Interviewer: A proline sits in a short loop between two strands of our target, primosomal replication protein N. The binder is an antibody Fv.

Target: MNRVDLIAHVEEISPLRYTPSGLPVVEFRLIHESETEEAGIVRKVRLNLKSIAVGILAEKLIRQPLHTSLLFSGFLASGKNSKSVIFHIHSYQTVS

Starting design: VH: QVQLQQSGPELEKPGASVKISCKASGYTDDNFAFNWVKQSHGKSLEWIGLIDYATGETSYNQKFRGKATLTVDKSSSTAYMDLLSLTSEDSAVYFCAREDIFDTKEDYWGSGTPVTVSS VL: DIELTQSPAIMSASPGEKVTMTCSASSSDSPIHWYQQKSGTSPKRWIYDVSKLESGVPGRFSGSGSGNSYSLTISSVEAEDDATYYCQQGRQLPATFGSGTKVEIK

Structure prediction before any mutation:
Amino acid sequence: MNRVDLIAHVEEISPLRYTPSGLPVVEFRLIHESETEEAGIVRKVRLNLKSIAVGILAEKLIRQPLHTSLLFSGFLASGKNSKSVIFHIHSYQTVS
Amino acid sequence: QVQLQQSGPELEKPGASVKISCKASGYTDDNFAFNWVKQSHGKSLEWIGLIDYATGETSYNQKFRGKATLTVDKSSSTAYMDLLSLTSEDSAVYFCAREDIFDTKEDYWGSGTPVTVSS
Amino acid sequence: DIELTQSPAIMSASPGEKVTMTCSASSSDSPIHWYQQKSGTSPKRWIYDVSKLESGVPGRFSGSGSGNSYSLTISSVEAEDDATYYCQQGRQLPATFGSGTKVEIK
């Protein structure tokens, strides 16, 4: 199973672009900040995550106001350079 | 370098089904889609649909919904297209092509799979 | 669906001649890609994003256009340019192709 739910806001979002076939694509950066417990210690977590949306979701996301915390759902995969990680979102929704 | 190897020619009767394969090699990540294109004899190219290799999500040309089904098998690095309920109008060469999600400079095509439907 | 109309359907040229073919799109400002296909082979993308040549494409080829009208030009044709050229729009799904321009070199 490769499933990730992340509360984050969009910091940077590319213009809508298209693959050669015409598939809409948007690339963006998600910023997540939280505190969590690890080995009995509270840790501040900041994550800047390269993310991608394709198809109808890309068209929807480009119209979303920036800097709003949203719940993103998707999966993680290797980026083009094998050491990088990309978050592929399937959906997003408002928080509470 | 990315290479796409397609399955060989098919000869079928009307009403039958075929499954065409397209095996990819030489890629370093999953951020690409397979496109499928039909070319009937003496006619232009028709886009059938695509499948995102990373997600398995598909987009179909409405003309081919119910005719073609696209799948991927990541364990074998192979994309498949099933053509159902064949008629003589399905006789064509079928190409797979790979496009990168991030880099529009990449264009890779298979050599094509001829399908002949005759009664 | 975006319709692409290519013209002419067939043209003949002698080596050294300049040829130009056109692709008309039913919707404006589409990224147009061009493919070369030789008999018995798969299509090969030749020009992408209107004007960008694929690696290995000779400099005698060029692409141009905007709005609803796009063209592929060969400044001085050579025998190896004998092929069918297809335009394809990459603005929306479904992807669509023109009917092709067959270039015959005498």

How do they meet?

Designer: All structures and binding effects here are computed predictions, not measurements. Numbering is sequential along each chain; binder residues are marked heavy or light, and the rest are the target's. That proline, P20, and its neighbor S21 lie against light H33, CDR-L3 and CDR-H3. The heavy chain also reaches L23, I52, F75, K80 and H88.

Interviewer: What does heavy L50V/A54M with light R91T/Q92I do?

Designer: In CDR-H2, heavy L50 rests on L23 and heavy A54 on F75. In CDR-L3, light R91 hydrogen-bonds to Y18, while light Q92 grazes S21 and G22. The design ranks far below the start, which remains our template, the best design so far. No reliable pose emerges to explain why.

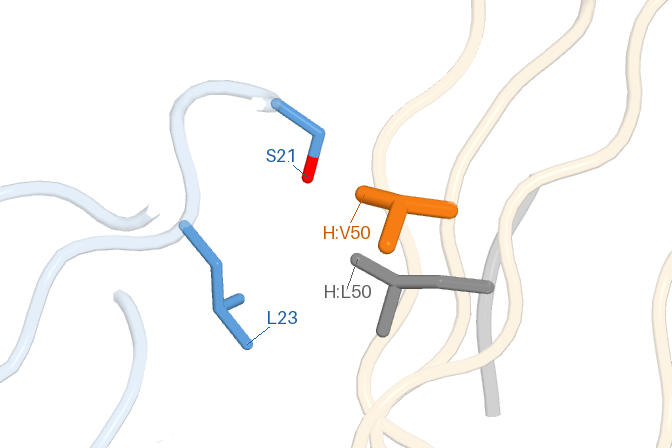
Heavy L50V near S21 and L23, with the old side chain gray, the new orange and target residues blue. In every panel, a dashed line is a polar contact in that particular model; only those that persist from model to model count as bonds in the text.

Interviewer: And heavy N31S/T104D with light H33D/Q89Y?

Designer: Heavy N31, in CDR-H1, hydrogen-bonds to H88 and the S78 backbone. The other three touch P20, light Q89 only faintly. Predicted binding is greatly reduced. The pose is uncertain, but two new acids may suit the proline's nonpolar ring poorly.

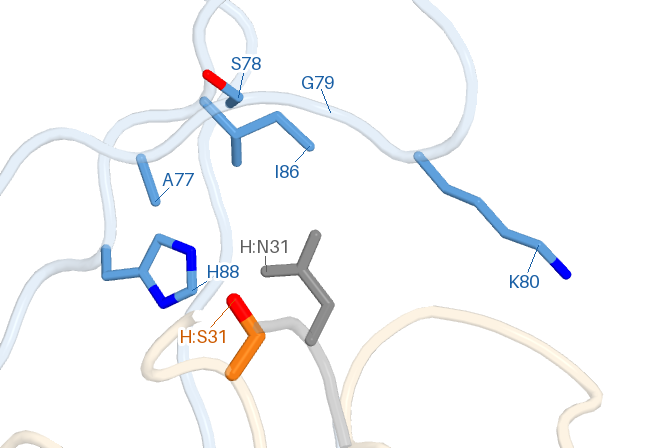
Heavy N31S with S78, K80 and H88.

Interviewer: What about heavy L50I/F102A with light A95S?

Designer: Heavy L50 contacts L23, heavy F102 in CDR-H3 covers I52 and I86, and light A95 meets S21. This scores below the template. The isoleucine keeps L23 and the serine adds a hydrogen bond to the S21 backbone, but the alanine hardly reaches I52. Lost hydrophobic packing probably outweighs the new bond.

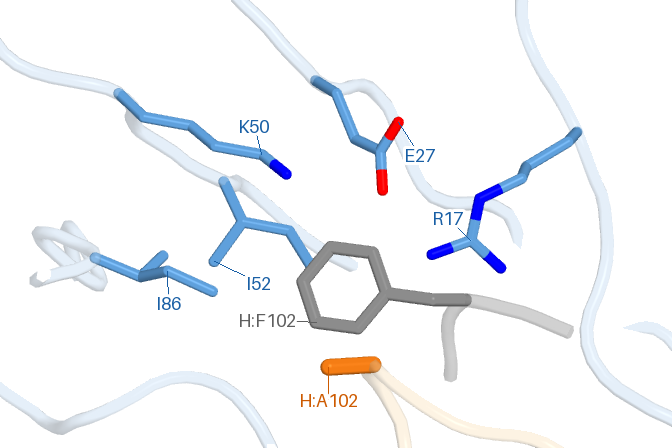
Heavy F102A with R17, I52 and I86.

Interviewer: How does heavy D30E/E57L/D100S fare?

Designer: Heavy D30 has no stable contact, heavy E57 in CDR-H2 brushes H90, and heavy D100 brushes T19 and K80. The design ranks higher and becomes the template. Heavy L57 settles against V54, although heavy E106 loses its salt bridge to K80. The hydrophobic contact or the smaller negative charge may help.

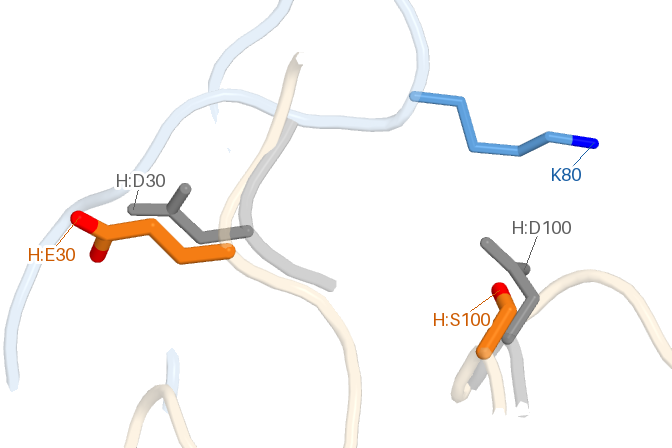
Heavy D100S/D30E with K80.

Interviewer: And heavy F102Y/D103N/D107I, all in CDR-H3?

Designer: Heavy F102 now touches E27, I52, K80 and I86; neither aspartate holds the target. The combination is predicted to be deleterious. Heavy Y102 hydrogen-bonds to H88 and heavy I107 reaches P20, but the pose shifts. Heavy L50 leaves L23 and heavy A54 leaves F75, which may cancel those gains.

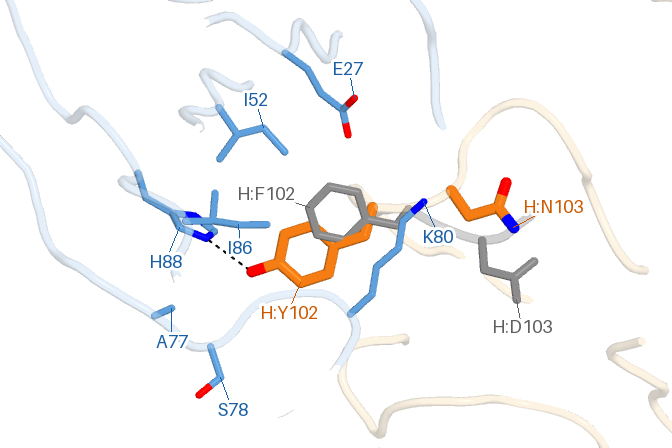
Heavy F102Y/D103N with I52, I86 and H88.

Interviewer: What of heavy D29Y/F102Y with light P31Y?

Designer: Heavy D29 skims S78 through K80, heavy F102 sits as before, and light P31 in CDR-L1 has no lasting contact. Predicted binding is improved, and all three carry forward. Heavy Y102 keeps I52 and I86 while hydrogen-bonding to H88 and the S78 backbone, partners heavy N31 gives up. Light Y31 lies against Y18; heavy Y29 holds nothing. Since heavy F102Y also appears in the previous design, its companions seem to matter.

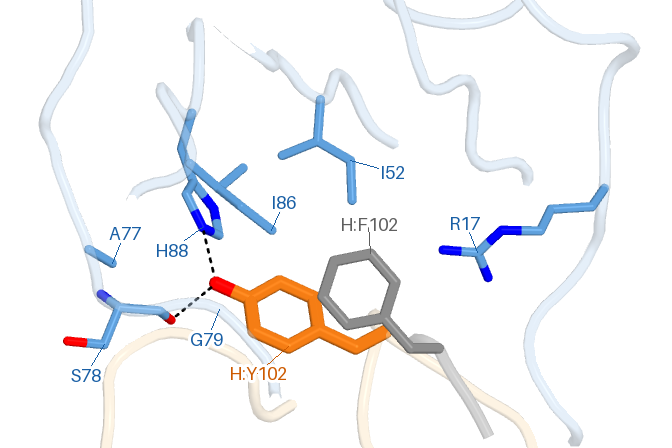
Heavy F102Y with I52, S78, I86 and H88.

Interviewer: What happens with heavy N31G/Y53H/I101F/D107I?

Designer: Heavy I101 touches T19, I52 and V54, and its backbone bonds to R17. Heavy N31 grazes H88, and the other two lack steady partners. This scores above the template and replaces it. Heavy F101 spreads over L23, V25 and V54, heavy I107 meets P20, and heavy Y29 now reaches K80, though heavy Y102 loses its bond to S78. Fuller coverage of nonpolar surface is a plausible reason, with no single substitution isolated.

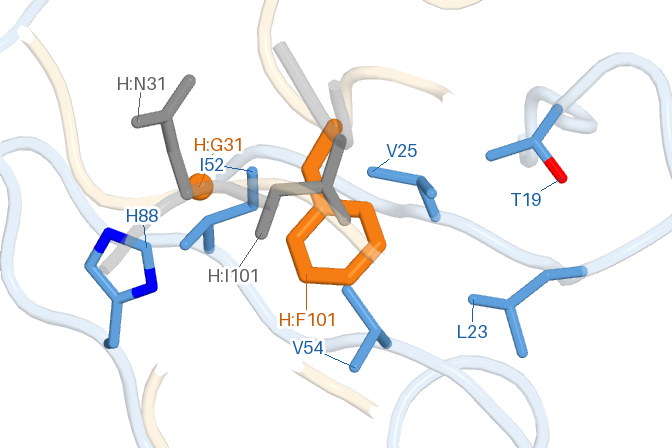
Heavy I101F/N31G with L23, V25, V54 and H88.

Interviewer: And heavy L50K with light Y31T/R91S?

Designer: Heavy L50 lies on L23, and both light residues lie on Y18. The design ranks much lower. The lysine keeps L23 and hydrogen-bonds to S21, but both smaller light residues let go of Y18. Uncovering that ring probably costs more than the lysine supplies.

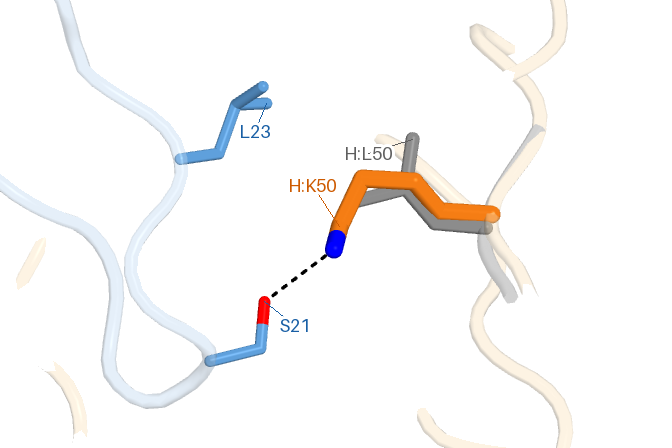
Heavy L50K with S21 and L23.

Interviewer: How about heavy L50F/D52E/E106R?

Designer: Heavy L50 contacts L23, heavy D52 skims V54, and heavy E106 has its salt bridge to K80 again in this template. Predicted binding is sharply reduced. The first two contacts persist, but the arginine finds no partner. Reversing a charge near K80 is a likely cause.

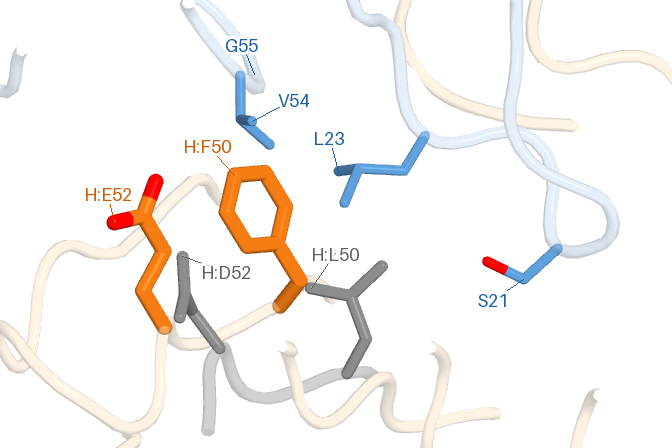
Heavy L50F/D52E with L23 and V54.

Interviewer: What does heavy D52N/F101Q/Y102R do?

Designer: Heavy D52 skims V54, and heavy F101 covers L23, V25 and V54. Heavy Y102 nestles among I52, G79, K80, I86 and H88. This scores far below the template. The binder adopts a different pose in which none of the new residues holds the target, suggesting that flexible polar side chains cannot stand in for the two rings.

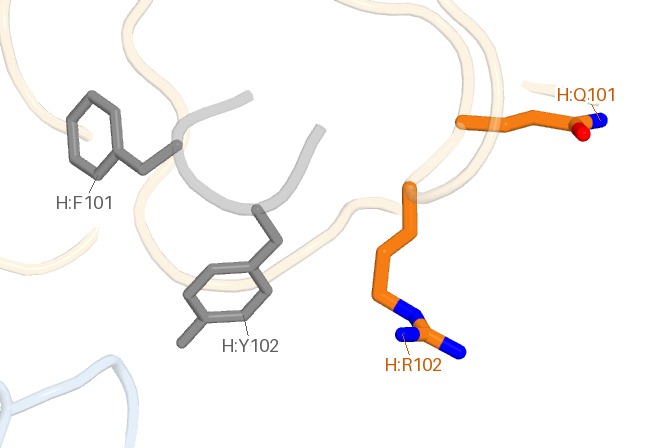
Heavy Y102R/F101Q, with the old binder laid onto the new pose.

Interviewer: And heavy Y29N/G31D/Y102N?

Designer: Heavy Y29 leans on K80, heavy G31 grazes H88, and heavy Y102 spans I52 to H88. The set is predicted to be strongly deleterious. Heavy N102 makes only a bond from its backbone to R17, and the other two contribute little contact. The heavy E106 salt bridge also goes. Asparagine is probably too small and polar to reproduce tyrosine's packing.

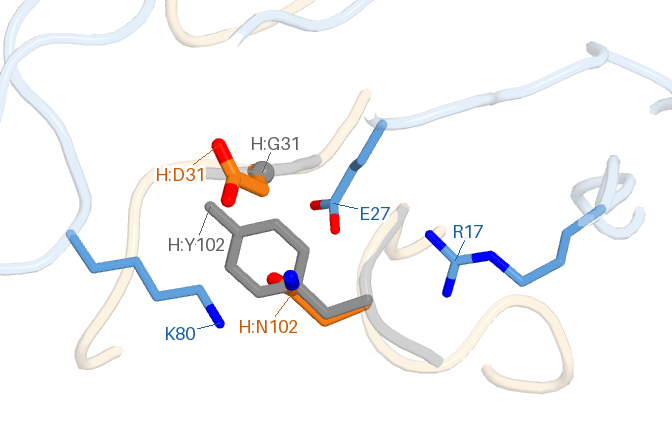
Heavy Y102N/G31D with R17, E27 and K80, the old binder laid onto the new pose.

Interviewer: What about heavy E99T/K105F with light H33L?

Designer: Heavy E99, in CDR-H3, hydrogen-bonds to T19 and to both side chain and backbone of S21. Light H33 rests on P20, which heavy K105 just brushes. The design ranks far lower, with no dependable pose. Threonine may be too short to recreate the glutamate's network.

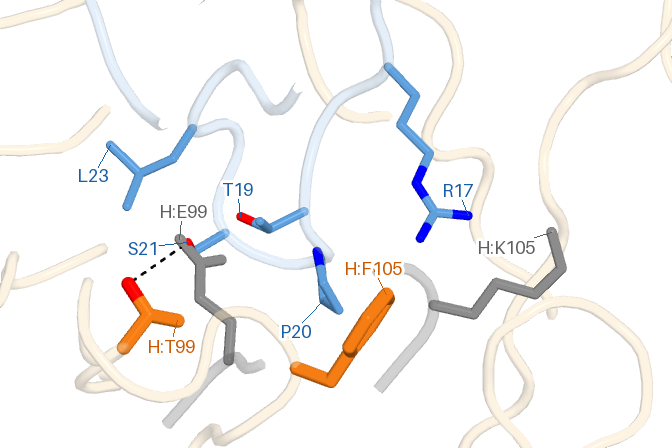
Heavy E99T/K105F with T19, P20 and S21.

Interviewer: How does heavy E30F/G31S with light L93K fare?

Designer: Heavy E30 touches A77, heavy G31 grazes H88, and light L93 lies across S21, G22 and L23. Predicted binding is greatly reduced. Heavy F30 finds G79 and K80, but light K93 holds nothing, and heavy L50 and heavy A54 lose their packing. A charge beside hydrophobic L23 may unsettle that side of the interface.

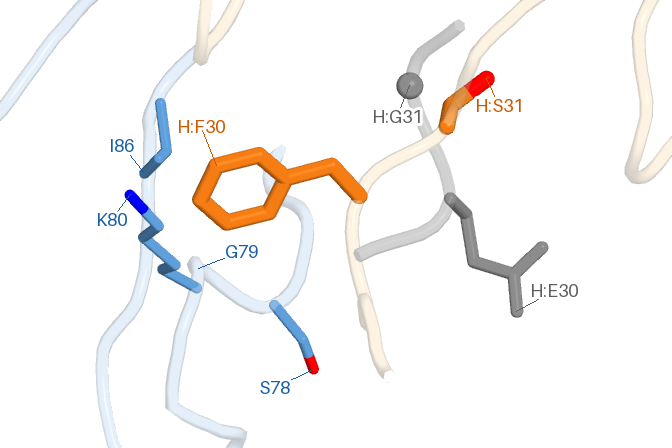
Heavy E30F/G31S with G79 and K80, the old binder laid onto the new pose.

Interviewer: And heavy G31L/T55W/Y102H?

Designer: Heavy G31 is at the edge of H88, heavy T55 meets F75, and heavy Y102 fills its site by I52 and I86. This scores far below the template. The leucine and tryptophan both contact F75, but the histidine retains only H88, and heavy F101 loses V25. Added bulk near F75 apparently cannot offset thinner CDR-H3 packing.

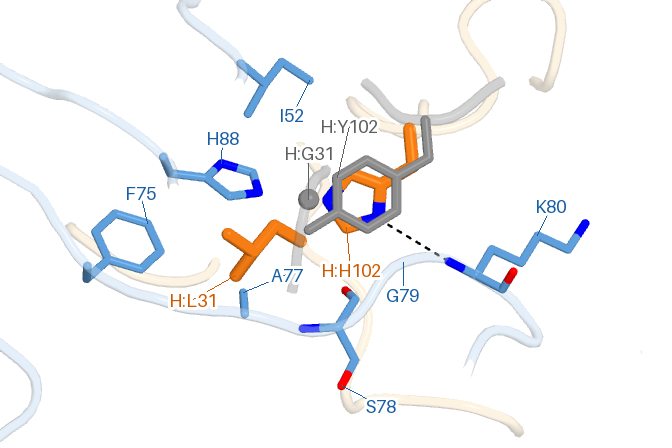
Heavy Y102H/G31L with I52, F75 and H88.

Interviewer: What of heavy E30D/L57E/E106F?

Designer: Heavy E30 contacts A77, heavy L57 no longer has a steady partner, and heavy E106 pairs with K80. The design ranks much lower. Removing the salt bridge could contribute, but the pose is too uncertain to tell.

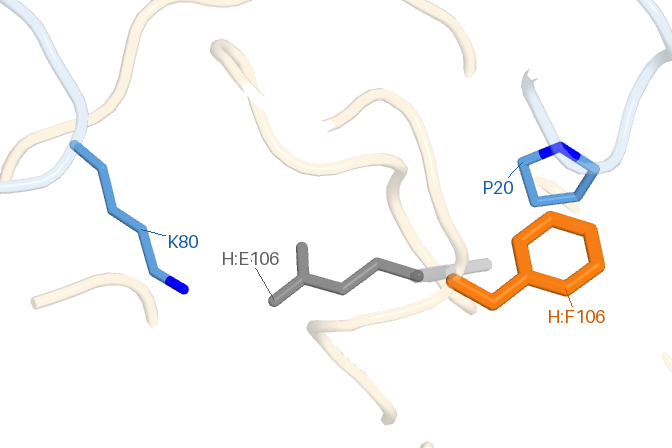
Heavy E106F with P20 and K80.

Interviewer: And heavy Y29A/S100R/F101E with light L93F?

Designer: Heavy Y29 meets K80, heavy S100 skims T19, and heavy F101 and light L93 both touch L23, among others. Together the substitutions are predicted to be highly deleterious. There is no trustworthy pose, though a glutamate facing L23, V25 and V54 would be expected to pay heavily for shedding water.

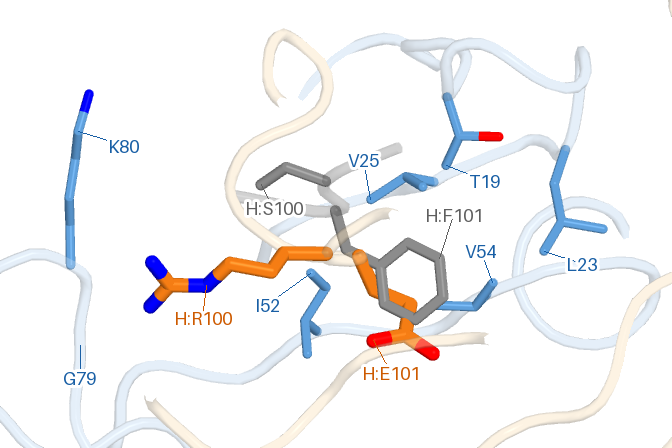
Heavy F101E/S100R with T19, L23, V25 and V54.

Interviewer: What happens with heavy Y102H and light G90N/A95E?

Designer: Heavy Y102 spans I52 to H88, light G90 loosely borders Y18 through G22, and light A95 touches S21. Predicted binding is steeply reduced. Light N90 bonds to the T19 and P20 backbones, light E95 keeps S21, and heavy H102 bonds to R17 and E27. However, the tyrosine's packing vanishes, as do the K80 salt bridges from heavy D103 and heavy E106. The new hydrogen bonds seem a poor exchange.

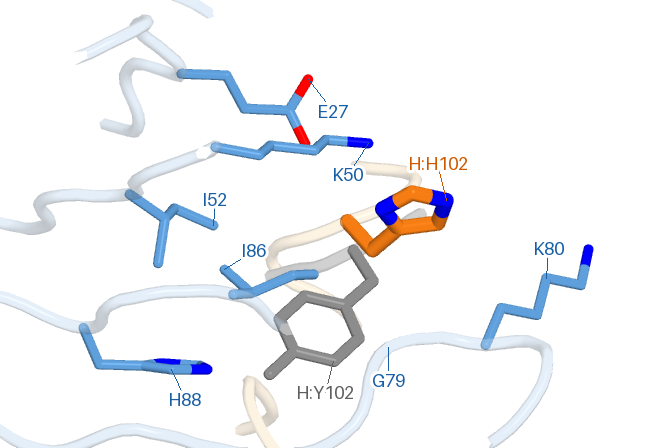
Heavy Y102H with E27, I52, K80 and H88.

Interviewer: How about heavy D52V/E99I/I107L with light A95K?

Designer: Heavy D52 skims V54, heavy E99 bonds to T19 and S21, heavy I107 rests on P20, and light A95 on S21. This scores far below the template and yields no reliable pose. Isoleucine's side chain cannot hydrogen-bond, and lysine may crowd S21; either could contribute.

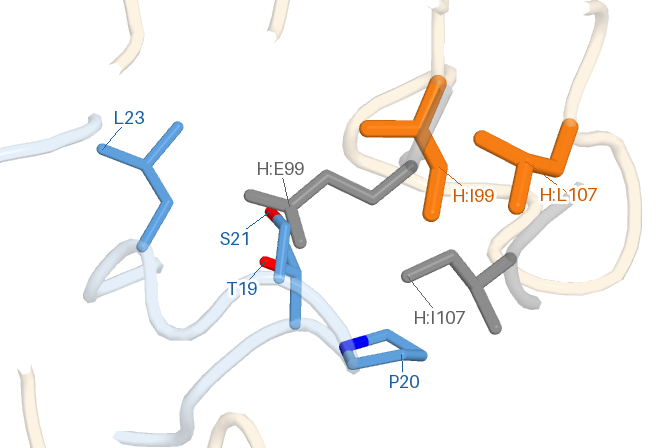
Heavy E99I/I107L with T19, P20 and S21.

Interviewer: Which design ranks highest overall?

Designer: The one carrying heavy D29Y/D30E/N31G/Y53H/E57L/D100S/I101F/F102Y/D107I and light P31Y. It ranks far above the start, with a confidently predicted interface.

Its sequence: VH: QVQLQQSGPELEKPGASVKISCKASGYTYEGFAFNWVKQSHGKSLEWIGLIDHATGLTSYNQKFRGKATLTVDKSSSTAYMDLLSLTSEDSAVYFCARESFYDTKEIYWGSGTPVTVSS VL: DIELTQSPAIMSASPGEKVTMTCSASSSDSYIHWYQQKSGTSPKRWIYDVSKLESGVPGRFSGSGSGNSYSLTISSVEAEDDATYYCQQGRQLPATFGSGTKVEIK

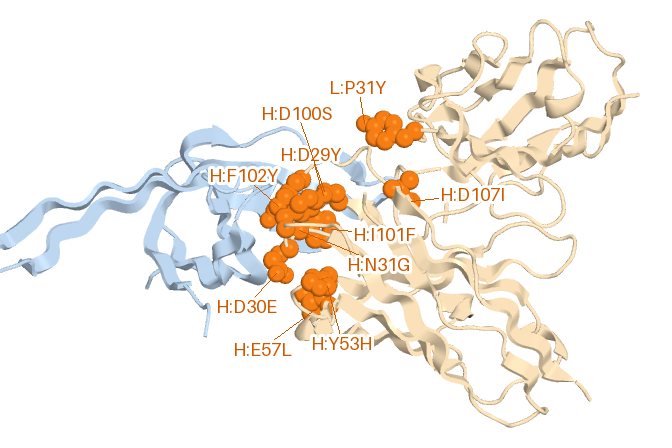
The whole final complex, target pale blue and binder pale orange, with side chains that differ from the start as orange spheres.

Interviewer: What does this target want from a binder?

Designer: The substitutions come in groups, so preferences at single positions are inferences. The predictions favor two aromatic rings in CDR-H3: heavy F101 over L23, V25 and V54, and heavy Y102 against I52 and I86, hydrogen-bonded to H88. Around the proline loop, they favor heavy E99 bonding to T19 and S21, light H33 and heavy I107 against P20, and a small residue at light 95. Leucines at heavy 50 and light 93 suit L23, light Y31 and light R91 cover Y18, and acids at heavy 103 and heavy 106 complement K80.

They disfavor shrinking those rings or swapping them for polar groups, placing charges beside L23, and removing the acids at heavy 99 or heavy 106. Designs that gain hydrogen bonds while giving up substantial hydrophobic packing tend to rank lower.